The target was coatomer subunit zeta from Rhodophyta, possibly a single domain of the protein.

Target sequence: MKGLSGVEQPLVKAVIIINHDGKRVCSRFCDRVQWDDQESQRDFEMTLLRKILTMGDLSEGVDVMEFKNFVVAYKQADDLLMFVVGGPLENELIMAEVLQSLDETLSITMRGQVFEEAVLDNLETVLLVVDELVDQEGVIMESEPAELAVRVGQQGGSFIDQVPLGEQTLGQALQTARDQITRSILS

Starting minibinder sequence: PSVKEREFEAHSKFRESFHAIRDRYKEELAAGELSPEEILQNLIRRLAPALMERDEALQDIEDNQ

All structures and binding effects described here were predicted, and none was measured.

## Design 1: I44A

In the starting binder, the initial working design, I44 of helix 2 rested against target A173, T176 and A177. With I44A applied, binding was predicted to be reduced. The alanine contacted target A177 and I181 instead, and binder L43, L47 and L51 lost contacts, suggesting that the larger side chain helped seat the helix. I44 was retained.

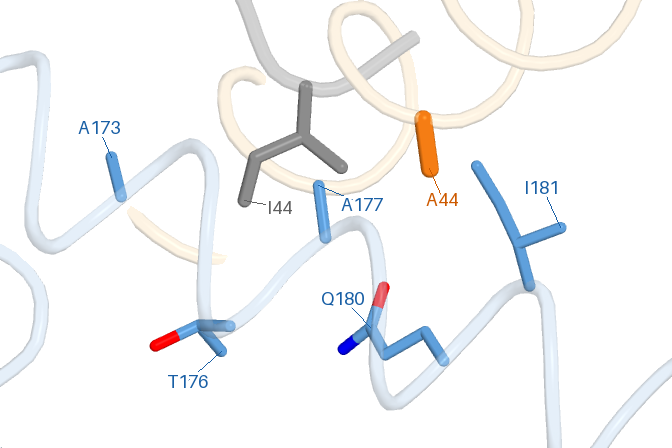
I44A near target A173, T176, A177 and I181, with the old side chain gray, the new one orange and target residues blue. The close-ups each come from a single predicted structure, whose polar contacts are dashed; the text goes by what most predictions agree on, which may be fewer bonds.

## Design 2: P36L

Binder P36, in helix 2, had no consistent target contact. With P36L, the binder was expected to grip the target far worse, and it could not be placed reliably. The contacts did not explain this, although proline may have shaped the start of the helix. The mutation was dropped.

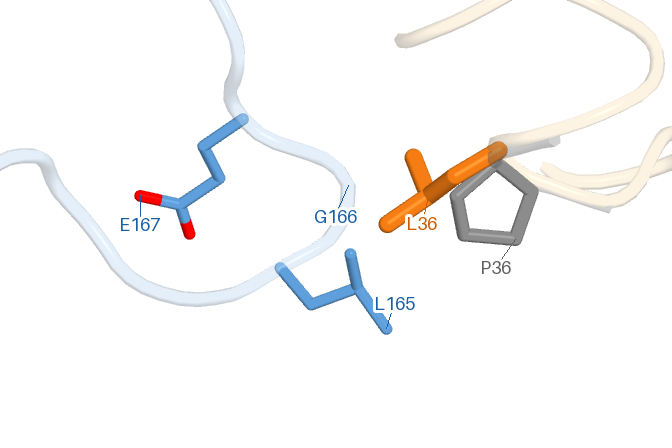
P36L laid onto the earlier pose, near target L165, G166 and E167.

## Design 3: F18T

Binder F18, in helix 1, lay against target L127, L128, L170 and L174. When F18T was introduced, predicted binding declined sharply, and the binding mode became uncertain. A small, polar threonine probably could not cover this leucine patch as the aromatic ring had. F18 stayed.

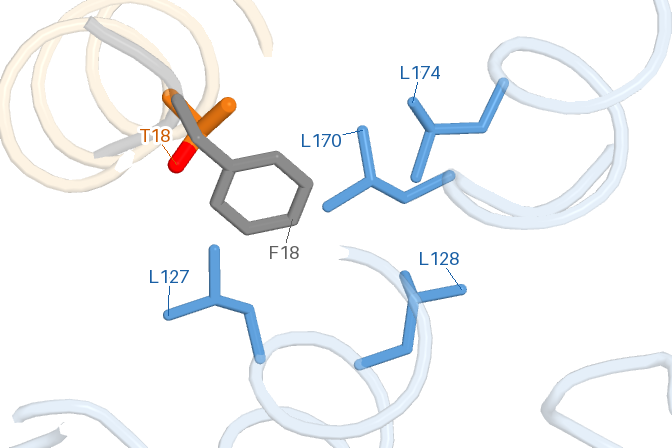
F18T laid onto the earlier pose, near target L127, L128, L170 and L174.

## Design 4: R54H

Binder R54, in helix 2, formed a salt bridge with target E124. With R54H applied, modelled binding was maintained. Histidine contacted target L123, as did binder H11, while binder D55 paired with target R178. These gains may have offset the lost bridge. The working design was unchanged.

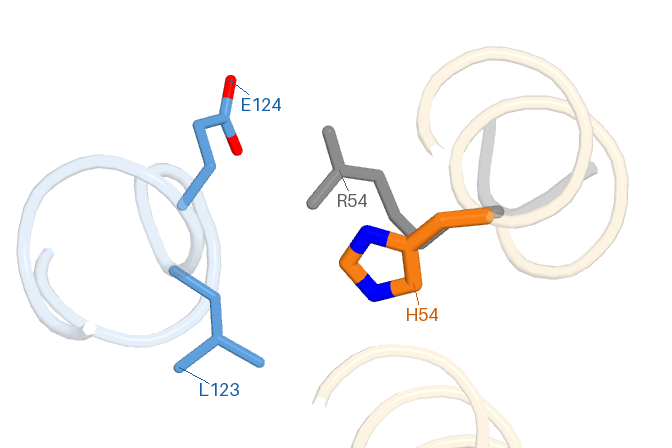
R54H beside target L123 and E124.

## Design 5: E16L/L51S

Binder E16 (helix 1) grazed target R24 and Q38, while L51 (helix 2) sat against target L174, A177 and I181. With E16L/L51S, the predicted grip was much weaker. Neither new residue held a contact, and binder I44 and L47 lost some of theirs. Removing the hydrophobic L51 was a plausible cause, but it was not tested alone. Both mutations were discarded.

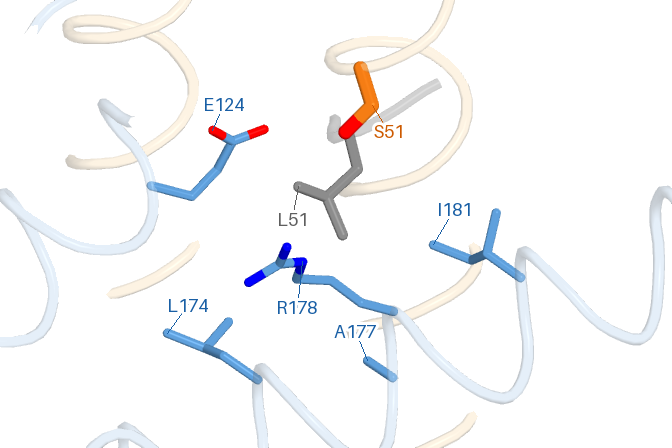
L51S near target L174, A177 and I181.

## Design 6: K26Y

Binder K26, in helix 1, made no lasting contact with the target. When K26Y was introduced, computed binding improved. Tyrosine only brushed target E167 and L170, and binder R54 came near the like-charged target R178. The ring may have shielded the edge of the leucine patch, but such light contact hardly explained the gain. This became the working design.

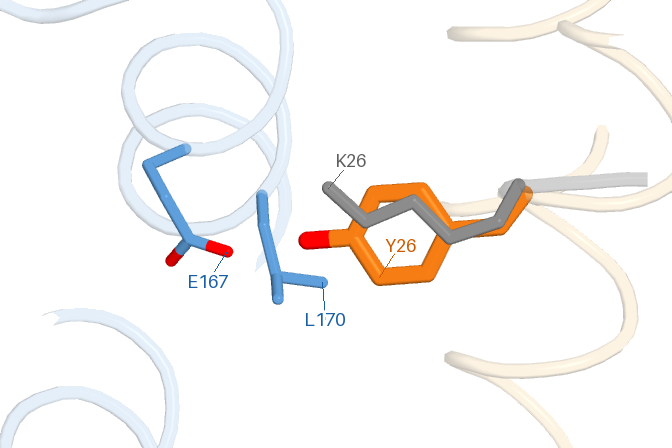
K26Y beside target E167 and L170.

## Design 7: L40I/A48V

In binder helix 2, L40 contacted target A173, and A48 lightly touched target A177 and I181. With L40I/A48V applied, predicted binding was enhanced. I40 met target L165 and Q168, and V48 settled against A177 and I181. Binder P36 and E37 reached target G166, and binder E16 paired with target R24, although some other contacts were lost. The branched side chains may have fitted better, but neither could be credited alone. Both joined K26Y in the working design.

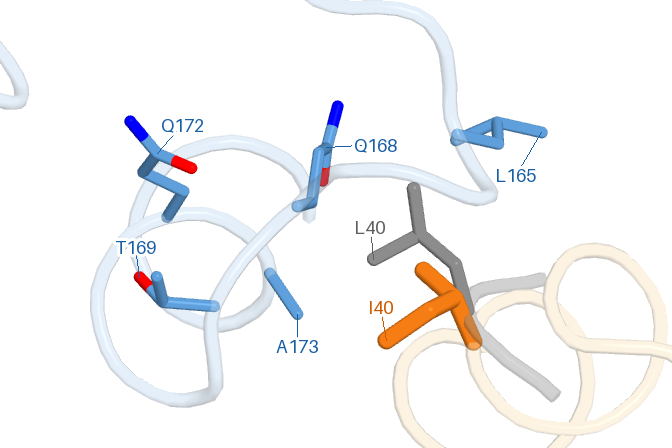
L40I near target L165, Q168 and A173.

## Design 8: H19R/L43M

Binder H19 (helix 1) touched target L127, and L43 (helix 2) touched target L170 and A173. With H19R/L43M, the binder was expected to hold the target far less well. Methionine kept both partners, but arginine found none. Binder H11 lost its hydrogen bond to the target L120 backbone, and E16 its bridge to target R24. Added positive charge near the target's arginines may have been unfavorable, though the mutations were not separated. Neither was kept.

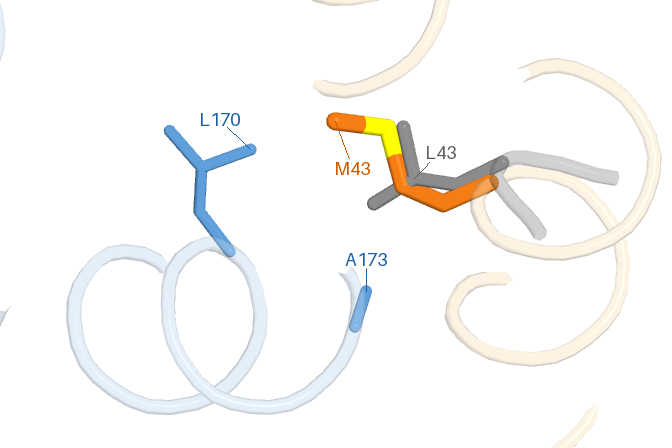
L43M beside target L170 and A173.

## Design 9: F8Y

Binder F8, in helix 1, rested on target K23 and L120. When F8Y was introduced, predicted binding held steady. Tyrosine retained only K23, and the H11 hydrogen bond and E16 salt bridge disappeared, while binder I40 and L47 gained contacts. The site apparently tolerated a hydroxyl without benefiting from it. F8 was retained.

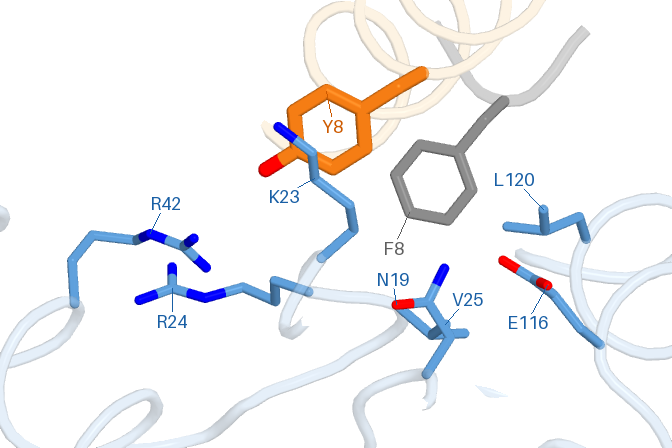
F8Y near target K23, R24 and L120.

## Design 10: R22Y

Binder R22, in helix 1, formed a salt bridge with target D131, contacted target L170 and lay near the like-charged target R28. With R22Y applied, modelled binding was greatly reduced. Tyrosine still touched D131 and L170 but could not form the bridge, suggesting that charge mattered more than bulk here. R22 stayed.

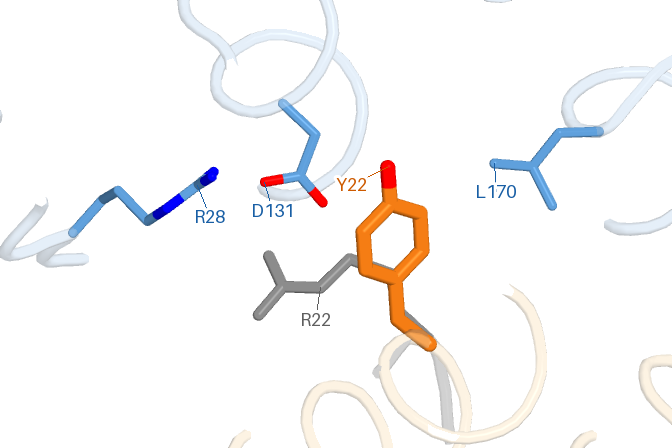
R22Y among target R28, D131 and L170.

## Design 11: R22A/E37D

Binder R22 paired with target D131, while E37, in helix 2, touched target G166. With R22A/E37D, the computed grip was far weaker. D37 kept its contact, but A22 only skimmed target L127. The binder shifted, losing the F8 and H11 contacts with target L120. This was consistent with a need for the D131 bridge, although E37D could have contributed. The pair was discarded.

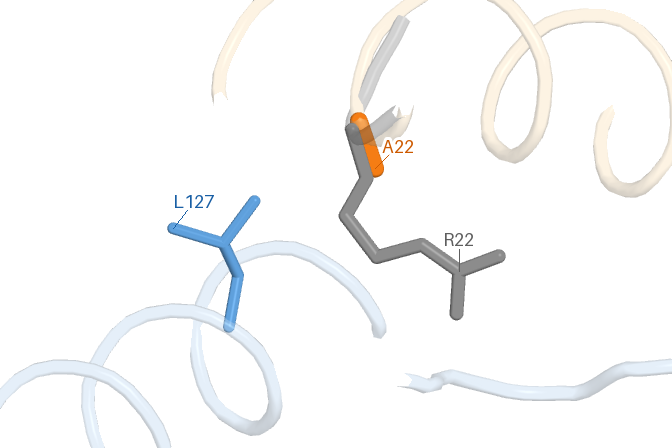
R22A near target L127, with the old binder laid onto the new pose.

## Design 12: R15E

Binder R15, in helix 1, hydrogen-bonded to the backbone of target R24 and V25 and touched L127, but sat close to the positive charge of R24. When R15E was introduced, predicted binding was essentially unchanged. Glutamate bridged to target R24, touched C26 and hydrogen-bonded to the S27 backbone, while binder E16 lost its own R24 bridge. One polar network seemed to replace another of similar value. R15 was retained.

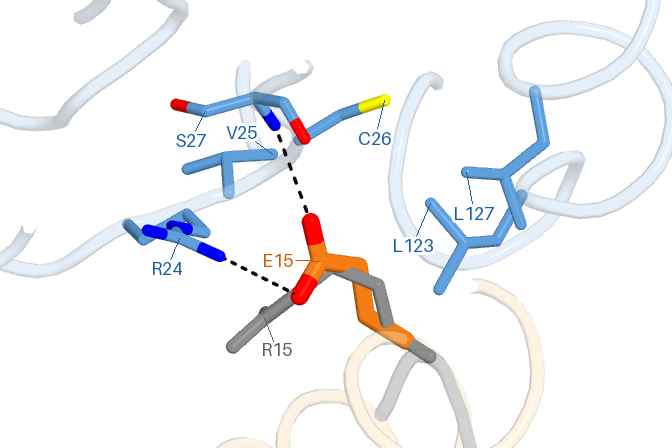
R15E near target R24, V25, C26 and S27.

## Design 13: Y26R/R54Y

Binder Y26 lightly touched target Q136 and L170, and binder R54 paired with target E124. With Y26R/R54Y applied, expected binding fell steeply, and no dependable placement emerged. The cause remained unresolved: the pair removed a favorable tyrosine and a salt bridge, but R54H had suggested that the bridge was replaceable. Neither mutation was carried forward.

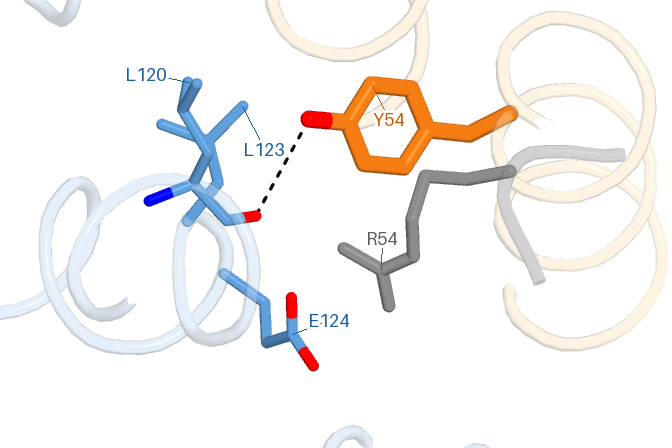
R54Y near target L120, L123 and E124.

## Design 14: M52R

Binder M52, in helix 2, contacted target I181. With M52R, the binder was predicted to grip about equally well. Arginine grazed target I181 and S184, and binder V48 gained target Q180. The position probably lay at the rim, where a charged group could remain in solvent. M52 stayed.

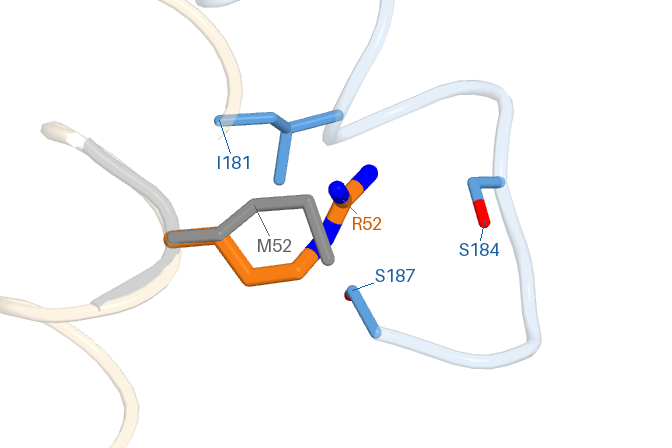
M52R near target I181 and S184.

## Design 15: V48F

Binder V48 sat against target A177 and I181. When V48F was introduced, modelled binding declined sharply. Phenylalanine retained only I181, and binder R15 and E16 lost polar contacts with target V25 and R24, respectively. The ring was probably too large to lie close to A177. The mutation was dropped.

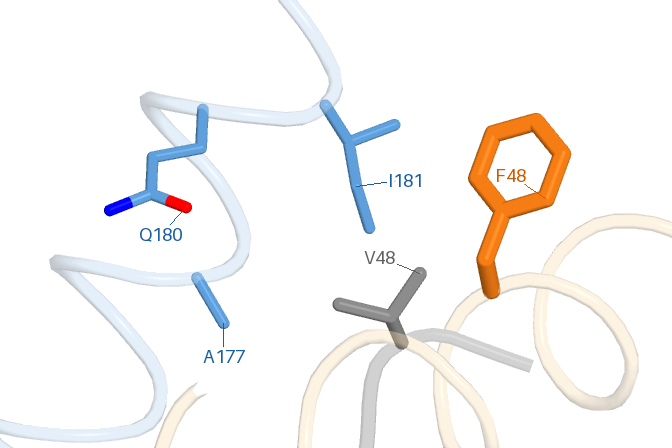
V48F beside target A177, Q180 and I181.

## Design 16: I40V/V48A

Binder I40 touched target L165 and Q168, and V48 touched target A177 and I181. With I40V/V48A applied, predicted binding was maintained. V40 contacted target L165 and G166, A48 kept I181, and binder L47 gained target A173. Smaller side chains thus seemed acceptable together, and valine at 48 did not appear essential. The working design was unchanged.

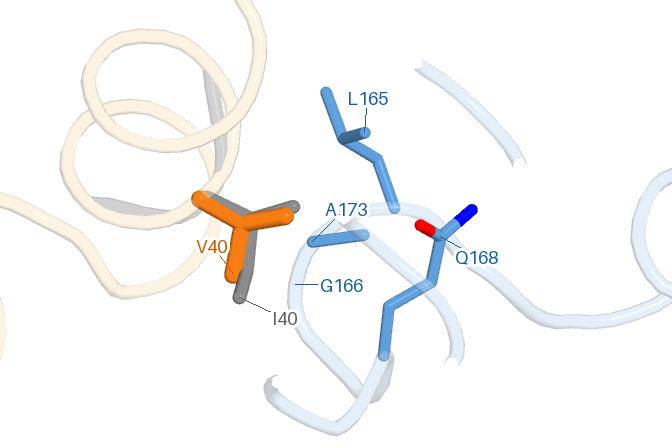
I40V near target L165, G166 and Q168.

## Design 17: V48W

Binder V48, lying against target A177 and I181, was next replaced by tryptophan. With V48W, the expected grip was much worse. Tryptophan contacted only I181, the binder shifted, and its I40 and E37 lost target Q168 and G166, respectively. As with phenylalanine, excess bulk was the likely cause. V48 was retained.

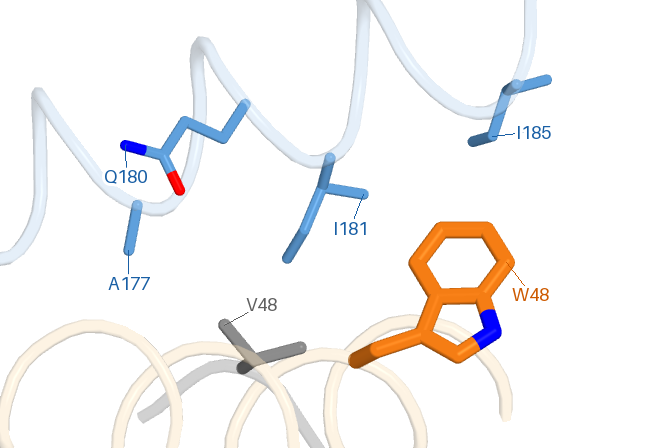
V48W near target A177, I181 and I185.

## Final design and target preferences

The best binder was design 7, carrying K26Y/L40I/A48V. It had a confidently modelled interface and was predicted to bind far better than the start.

Final sequence: PSVKEREFEAHSKFRESFHAIRDRYYEELAAGELSPEEIIQNLIRRLVPALMERDEALQDIEDNQ

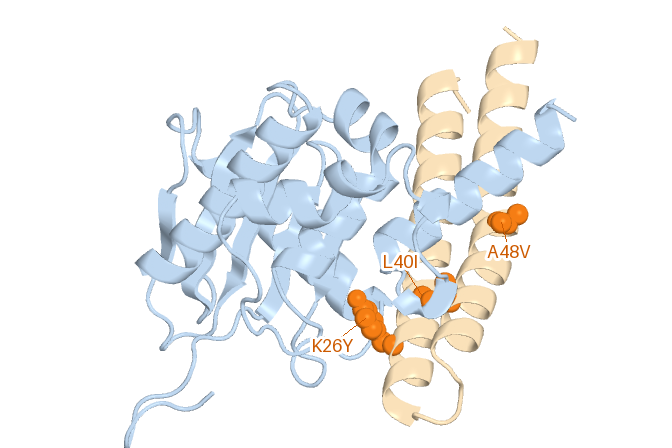
The final complex, with the target pale blue, the binder pale orange and side chains differing from the start as orange spheres.

The predictions favored a hydrophobic core with a charged anchor beside it. On binder helix 1, this meant a large nonpolar residue such as F18 over target L127 and L170, and a positive R22 opposite target D131. Tyrosine was preferred to lysine at binder position 26.

On binder helix 2, the predictions favored aliphatic side chains along target A173 to I181: isoleucine over alanine at 44, alanine or valine at 48, and probably leucine at 51. Isoleucine or valine at 40 suited the region near target L165. F8Y, R15E, M52R and R54H were each tolerated without predicted gain. The changes to avoid were aromatic bulk at binder position 48, a small polar residue at 18, loss of charge at 22 and leucine in place of P36.